# Tuning a minibinder against a HAD-IA family hydrolase

Target, a HAD-IA family hydrolase from Actinomycetota: MEIHQVPSTSGPVHDQVRGVVFDYGGVLTTPVGESIRAWIARDAIDPQSFSRTIKSWLSRDAPRGTPIHRLELGEIDGETFNGLLAERLVHEDGSSVAAEGLLEKVFSGVRPDPEMIALVEQVSGSGVQVALLSNSWGNGGYHWELVDRLFAHVVISGRVGVRKPEPEAYGLILDSMGLAPSEVVFVDDAEPNVEGARRVGMHTVHHLTAVGTRAALGALIPALSTSTPQESR

Starting binder, 86 residues: MTEKEELLEAFDDFVEREREYASPDDYDYNDRYMNDLRALLEEFDSFDEFEDAKFDAESDPDYADEYFIDLLRSLSNLLYILIYDI

Co-folded model of the target and the binder:
Amino acid sequence: MEIHQVPSTSGPVHDQVRGVVFDYGGVLTTPVGESIRAWIARDAIDPQSFSRTIKSWLSRDAPRGTPIHRLELGEIDGETFNGLLAERLVHEDGSSVAAEGLLEKVFSGVRPDPEMIALVEQVSGSGVQVALLSNSWGNGGYHWELVDRLFAHVVISGRVGVRKPEPEAYGLILDSMGLAPSEVVFVDDAEPNVEGARRVGMHTVHHLTAVGTRAALGALIPALSTSTPQESR
Amino acid sequence: MTEKEELLEAFDDFVEREREYASPDDYDYNDRYMNDLRALLEEFDSFDEFEDAKFDAESDPDYADEYFIDLLRSLSNLLYILIYDI
Repeated sequence: MEIHQVPSTSGPVHDQVRGVVFDYGGVLTTPVGESIRAWIARDAIDPQSFSRTIKSWLSRDAPRGTPIHRLELGEIDGETFNGLLAERLVHEDGSSVAAEGLLEKVFSGVRPDPEMIALVEQVSGSGVQVALLSNSWGNGGYHWELVDRLFAHVVISGRVGVRKPEPEAYGLILDSMGLAPSEVVFVDDAEPNVEGARRVGMHTVHHLTAVGTRAALGALIPALSTSTPQESR
Repeated sequence: MTEKEELLEAFDDFVEREREYASPDDYDYNDRYMNDLRALLEEFDSFDEFEDAKFDAESDPDYADEYFIDLLRSLSNLLYILIYDI
């Protein structure tokens, strides 16, 4: 049994964790990139035109004020963004890409992740607050009935005009929850956002899979760890 | 540079950044897990080849190695993050 190295967690047990903040895209949903790859294939988008555009607008080295940053801050709407994106894209045959409904097509493959939804419900059921902090690309990628059911505390970047990894974004959700950073675990799949949460003093989980995140939260929230995976039925 | 070389370089850069903020108690687990992910990535020449293999493994009703399935899913999600910077 080589898979069970006894982990030793030393950092966060000093302050009791009282809240968990989740990202939406790629954490409570299937990977956003999976939808993007499917859309590129389905609509015969030139992958290089898309890759170059995203690298110029969203990479760590991207200047501030790119169309993605402006969309996430609510400075432009989805229709305006669709036009800007379509101008940068071509189909594989070189023809122009239509702007209408473009973001909806890009995100059409995004689905809720039932394992992560179950985890959110489990955390909430243990008496720990759960909250959502999301950088939005318009309203089309959210299942709002689900969000409203799961979370009493929600910060959406396009609605508040601040985005991760800026410290103000974390401050808004922490203030809404009434918790100190050291009392909260932040769960996100985007490395810069995880780094941002760490800099403001939150515990962090860099999300890759539901299994890994469940294990990490179990180490940080003792009530969760009493549900051992070895007792399957 | 080949696609495989680009993916391995991006992976190695990611691991170095993760080491900067990993806790000392988590380091051995993270390091071992990251070595397993890297070994898995080295088995493939492209992202598409890897995704096909992941699909085949996930579609096999007799496949029972949950750790290996978790590695496939983790690597897939990480590669989407590294490729699309999302």

Binder helix 1 faces the target's E191, E195, R198 and H206, while helix 3 meets target R37. Helix 4 runs from the target's L208 loop to its G33–R37 stretch. All structures and binding changes here are computed predictions, and none is measured.

## The helices and the C-terminal tail

After R17G/E51Y, the binder is predicted to bind far more loosely. R17 had formed a salt bridge with target E191, and E51 had rested against target R37. Glycine removes that bridge and may destabilize the helix, but the variant has no reliable pose and neither mutation can be blamed alone.

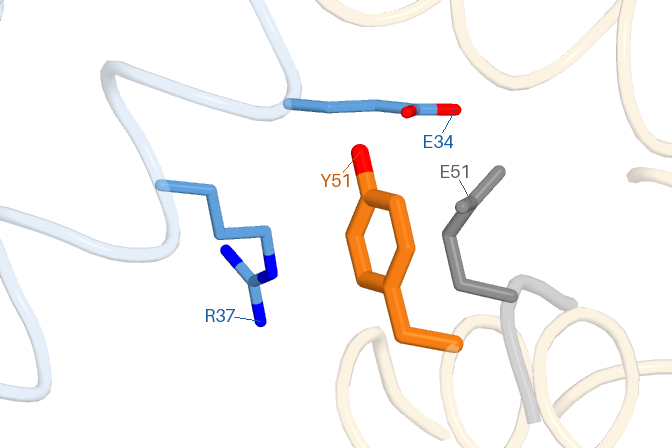
E51Y near target E34 and R37, with the old side chain gray, the new one orange and target residues blue. Here and below, any dashes link polar atoms that lie close in one sampled model; the description keeps to bonds found in a majority of the models.

Under I86Y, computed affinity drops steeply. The terminal isoleucine had touched target V32. A larger, more polar ring may fit poorly there, though no dependable complex emerges to confirm it.

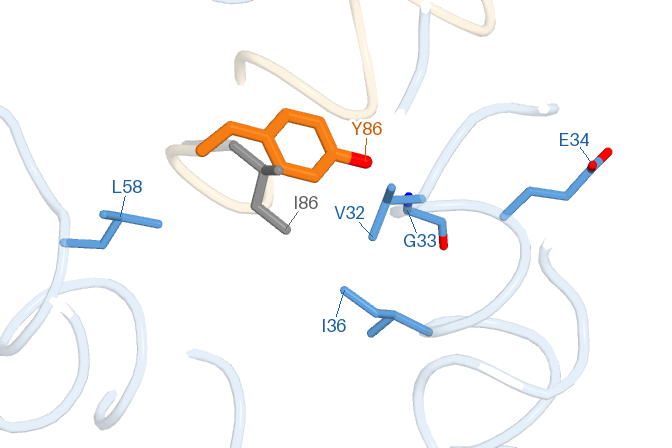
I86Y laid onto the earlier pose, near target V32, I36 and L58.

Next is E18D/D70F/R73K/Y80W, and predicted affinity worsens greatly. E18 and D70 had hydrogen-bonded to target H206 and T209, R73 had grazed T209, and Y80 had covered target G33, E34 and R37. Phenylalanine cannot keep D70's bond, but without a settled pose the cause stays open.

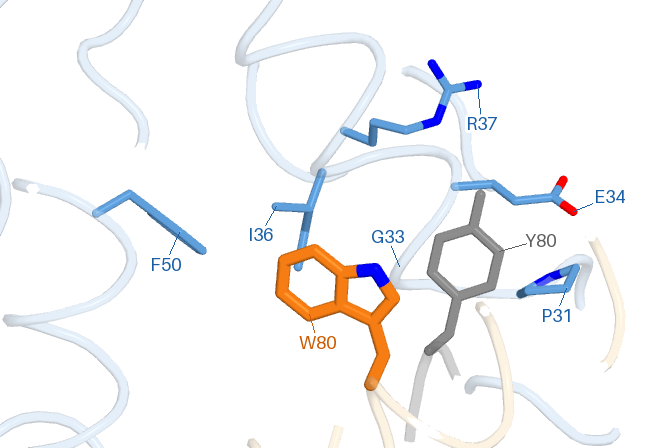
Y80W beside target G33, E34 and R37.

In silico, F47M is on par with the working design. Either side chain leans on target R37. The pose shifts and adds salt bridges to target R37 and E34 without evident benefit, so F47 stays.

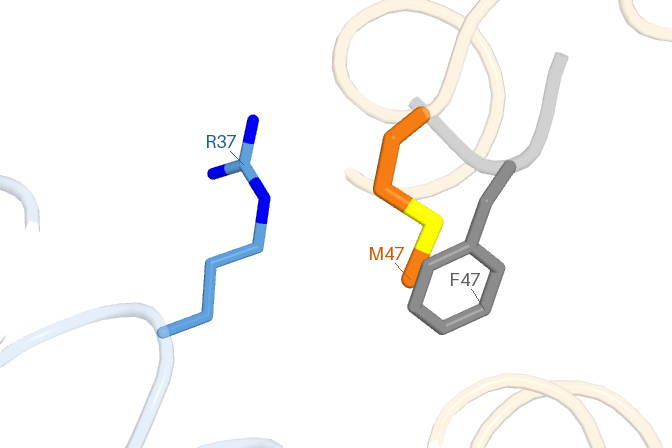
F47M beside target R37.

With N77G in place, the target is expected to be engaged far more weakly. N77 had hydrogen-bonded to the backbone of target L208. Glycine loses that side-chain bond and favors helices poorly, either of which could explain why the binder can no longer be placed reliably.

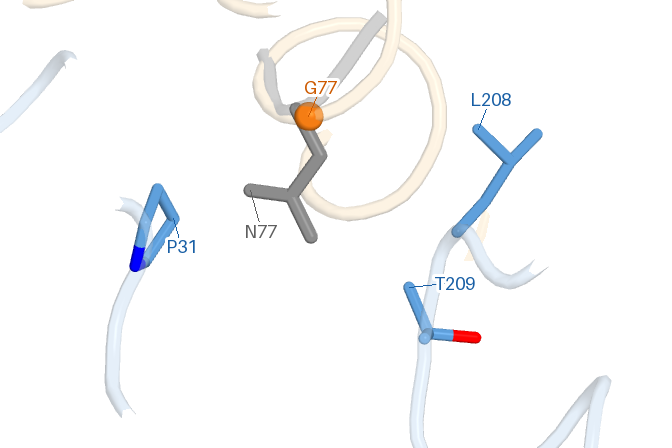
N77G laid onto the earlier pose, near target P31, L208 and T209.

The modelled complex bearing R32K/E51F/I86L is far looser, and its geometry is uncertain. R32 had no lasting target contact, whereas E51 touched target R37 and I86 touched target V32. That makes the latter two mutations likelier suspects. The starting sequence remains the working design.

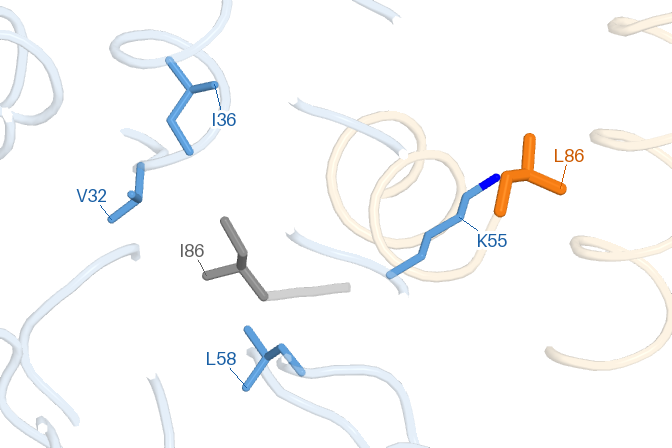
I86L near target V32, I36 and L58.

## The aromatic contacts of helices 1 and 4

After F14Y, the binder is predicted to bind tighter, and this becomes the working design. The ring still lies against target E191 and H206, and now hydrogen-bonds to H206. Adding a hydroxyl while preserving packing plausibly explains the gain. The pose also shifts, with binder E18 losing its own H206 bond and binder K54 pairing with target E34.

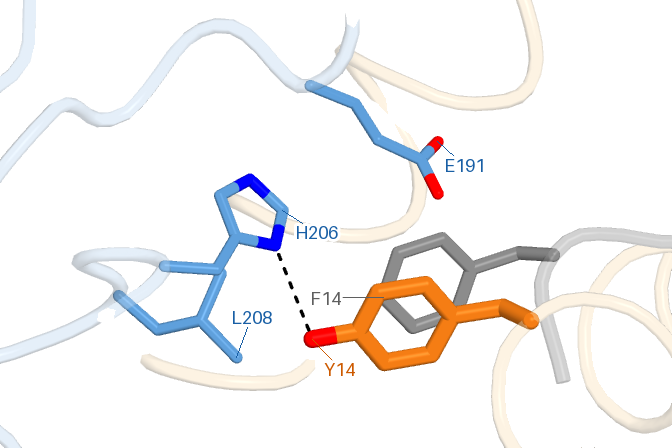
F14Y beside target E191, H206 and L208.

Under Y21W/E51M, computed affinity hardly moves, and neither mutation is kept. Position 21 holds on to target R198 but leaves target P7. Methionine retains contact with target R37 without the salt bridge E51 now makes, suggesting that bridge is dispensable.

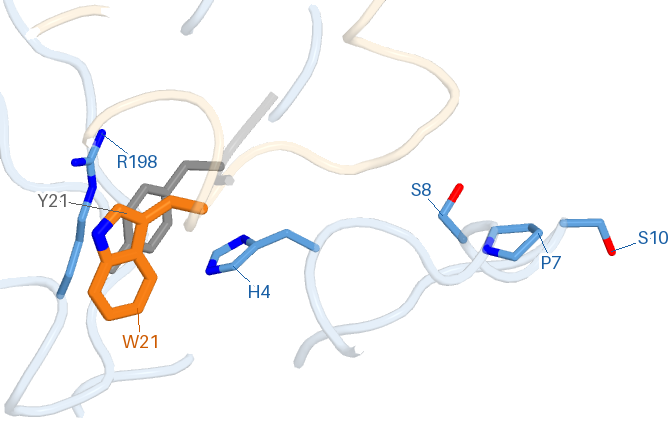
Y21W near target P7 and R198.

Next is S74A/Y84F, and predicted affinity improves, so both carry forward. Position 74 still touches target L208, and position 84 still meets target F50, S51 and I54. Binder D85 also reaches target R60. Each mutation removes a hydroxyl from a largely nonpolar contact, which may make burial easier, but their contributions cannot be separated.

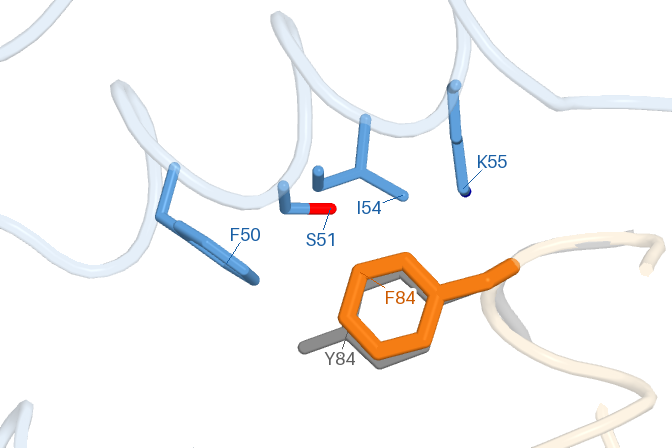
Y84F beside target F50, S51 and I54.

## The charged surface around target D189, R37 and R198

In silico, E18Q/N77R/Y80W improves on the working design and replaces it. Q18 removes a negative charge near target E191, at the cost of a salt bridge to target R198. R77 trades the backbone bond to target L208 for one to target G26, and pairs with target D189. W80 extends its position's contacts from target G33 and I36 to R37. Better charge matching around the two target acids is one plausible explanation. Y80W also appeared in a much weaker variant, so a group's outcome says little about each member.

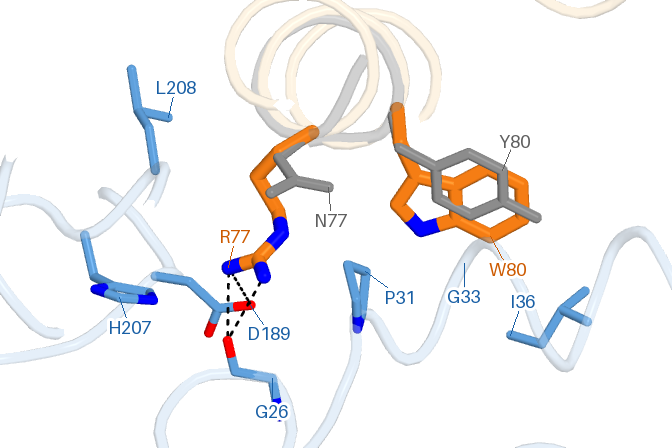
N77R and Y80W among target G26, G33, I36, D189 and L208.

With P24E/E51M/W80D/I81Y in place, the target is expected to be engaged better, and all four are kept. E24 forms a salt bridge with target R198, where proline had no stable contact. D80 swaps aromatic packing for a salt bridge with target R37, which M51 now only brushes. I81 had only skimmed the surface, whereas Y81 hydrogen-bonds to target R60 and lies against target E191 and P192.

The pose shifts too, bringing binder D25 to target R198 and H203 and binder Y21 to target V194, while binder D48 loses its bridge to R37. The gain may come from this whole rearrangement.

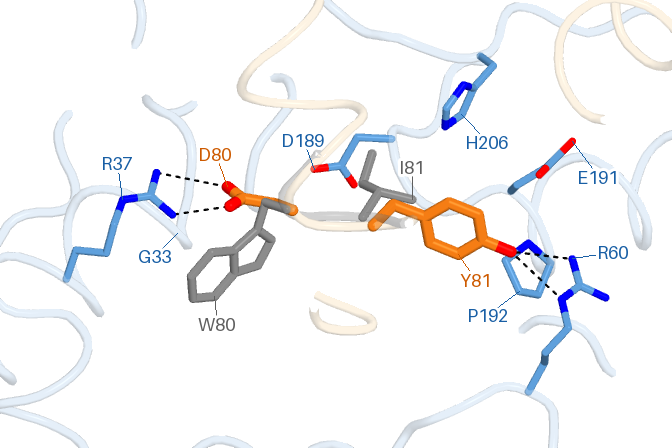
W80D and I81Y near target R37, R60, E191 and P192.

The modelled complex bearing D25N/D28Y/M51E/Y81I is looser, so the variant is dropped. N25 lets go of target R198, H203 and L220, I81 loses the bond to target R60, and binder E24 separates from R198. Y28 finds target H4 and E51 bridges to target R37, but these apparently do not compensate.

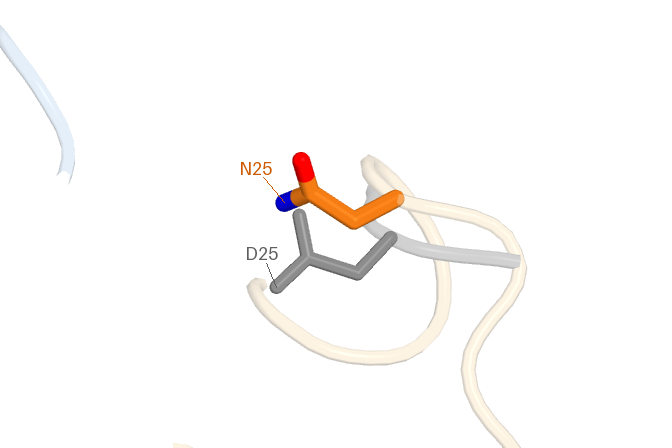
D25N, with the old binder laid onto the new pose.

## The binder's loops and flanking contacts

After D26L/M51R/L78H/D85Q, the binder is predicted to bind far more loosely. Position 26 moves from grazing target P12 and H14 to touching target V6. R51 puts a positive charge beside target R37, H78 largely withdraws from target L208, and Q85 gives up the salt bridge to target K55. Binder E24 and D25 also lose their bridges to target R198. Any of these could contribute, and none of the mutations is kept.

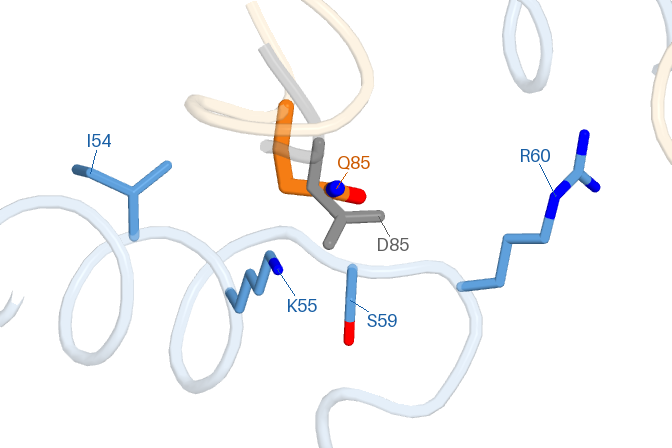
D85Q near target K55, S59 and R60.

Under D85P, computed affinity moves downward, so D85 stays. Proline touches target I54 and K55 but cannot pair with the lysine's charge. As the pose shifts, binder Y21, E24 and D25 lose interactions with target V194, R198 and H203, respectively. The aspartate may help seat the whole binder, although proline's backbone constraints could also matter.

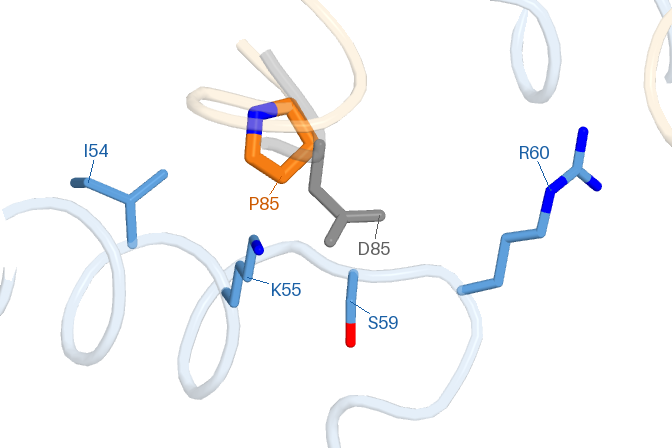
D85P near target I54, K55 and S59.

Next is F47Y/D70E, and predicted affinity worsens, leaving the working design unchanged. Y47 replaces packing against target R37 with a hydrogen bond, while E70 keeps D70's contacts with target T209 and V211. Those local contacts do not explain the decline. It may reflect losses elsewhere: binder K54's bridge to target E34, and binder R77's bond to the backbone of target D189.

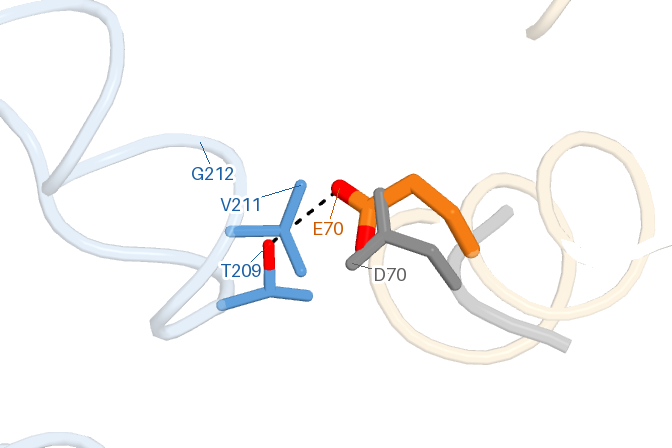
D70E beside target T209, V211 and G212.

## The whole interface

The best design carries F14Y/E18Q/P24E/E51M/S74A/N77R/Y80D/I81Y/Y84F. It has a confidently modelled interface and is predicted to bind far better than the start.

Final sequence: MTEKEELLEAFDDYVERQREYASEDDYDYNDRYMNDLRALLEEFDSFDEFMDAKFDAESDPDYADEYFIDLLRALSRLLDYLIFDI

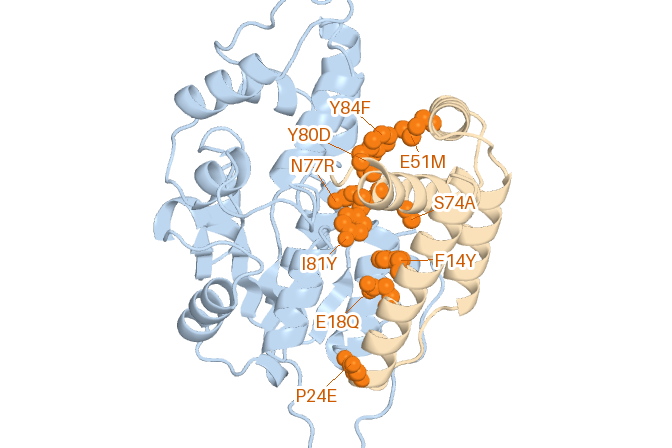
The final complex, with the target pale blue, the binder pale orange and side chains that differ from the start as orange spheres.

The predictions favor a binder that matches this target's scattered charges. That means acids at 24 and 25 for target R198, at 80 for target R37 and at 85 for target K55. It also means bases at 17 for target E191 and E195, at 54 for target E34 and at 77 for target D189.

They also favor tyrosines that both pack and hydrogen-bond, at 14 toward target H206 and at 81 toward target R60. Nonpolar side chains suit 74 and 78 beside target L208, along with phenylalanine at 84 and isoleucine at 86. Only F14Y shows a gain in isolation, so the other preferences rest largely on grouped mutations and modelled contacts.

The clearest things to avoid are glycine at 77, proline at 85 and tyrosine at 86. More tentatively, the predictions disfavor a positive charge facing target R37 and changes that pull helix 1 away from target R198.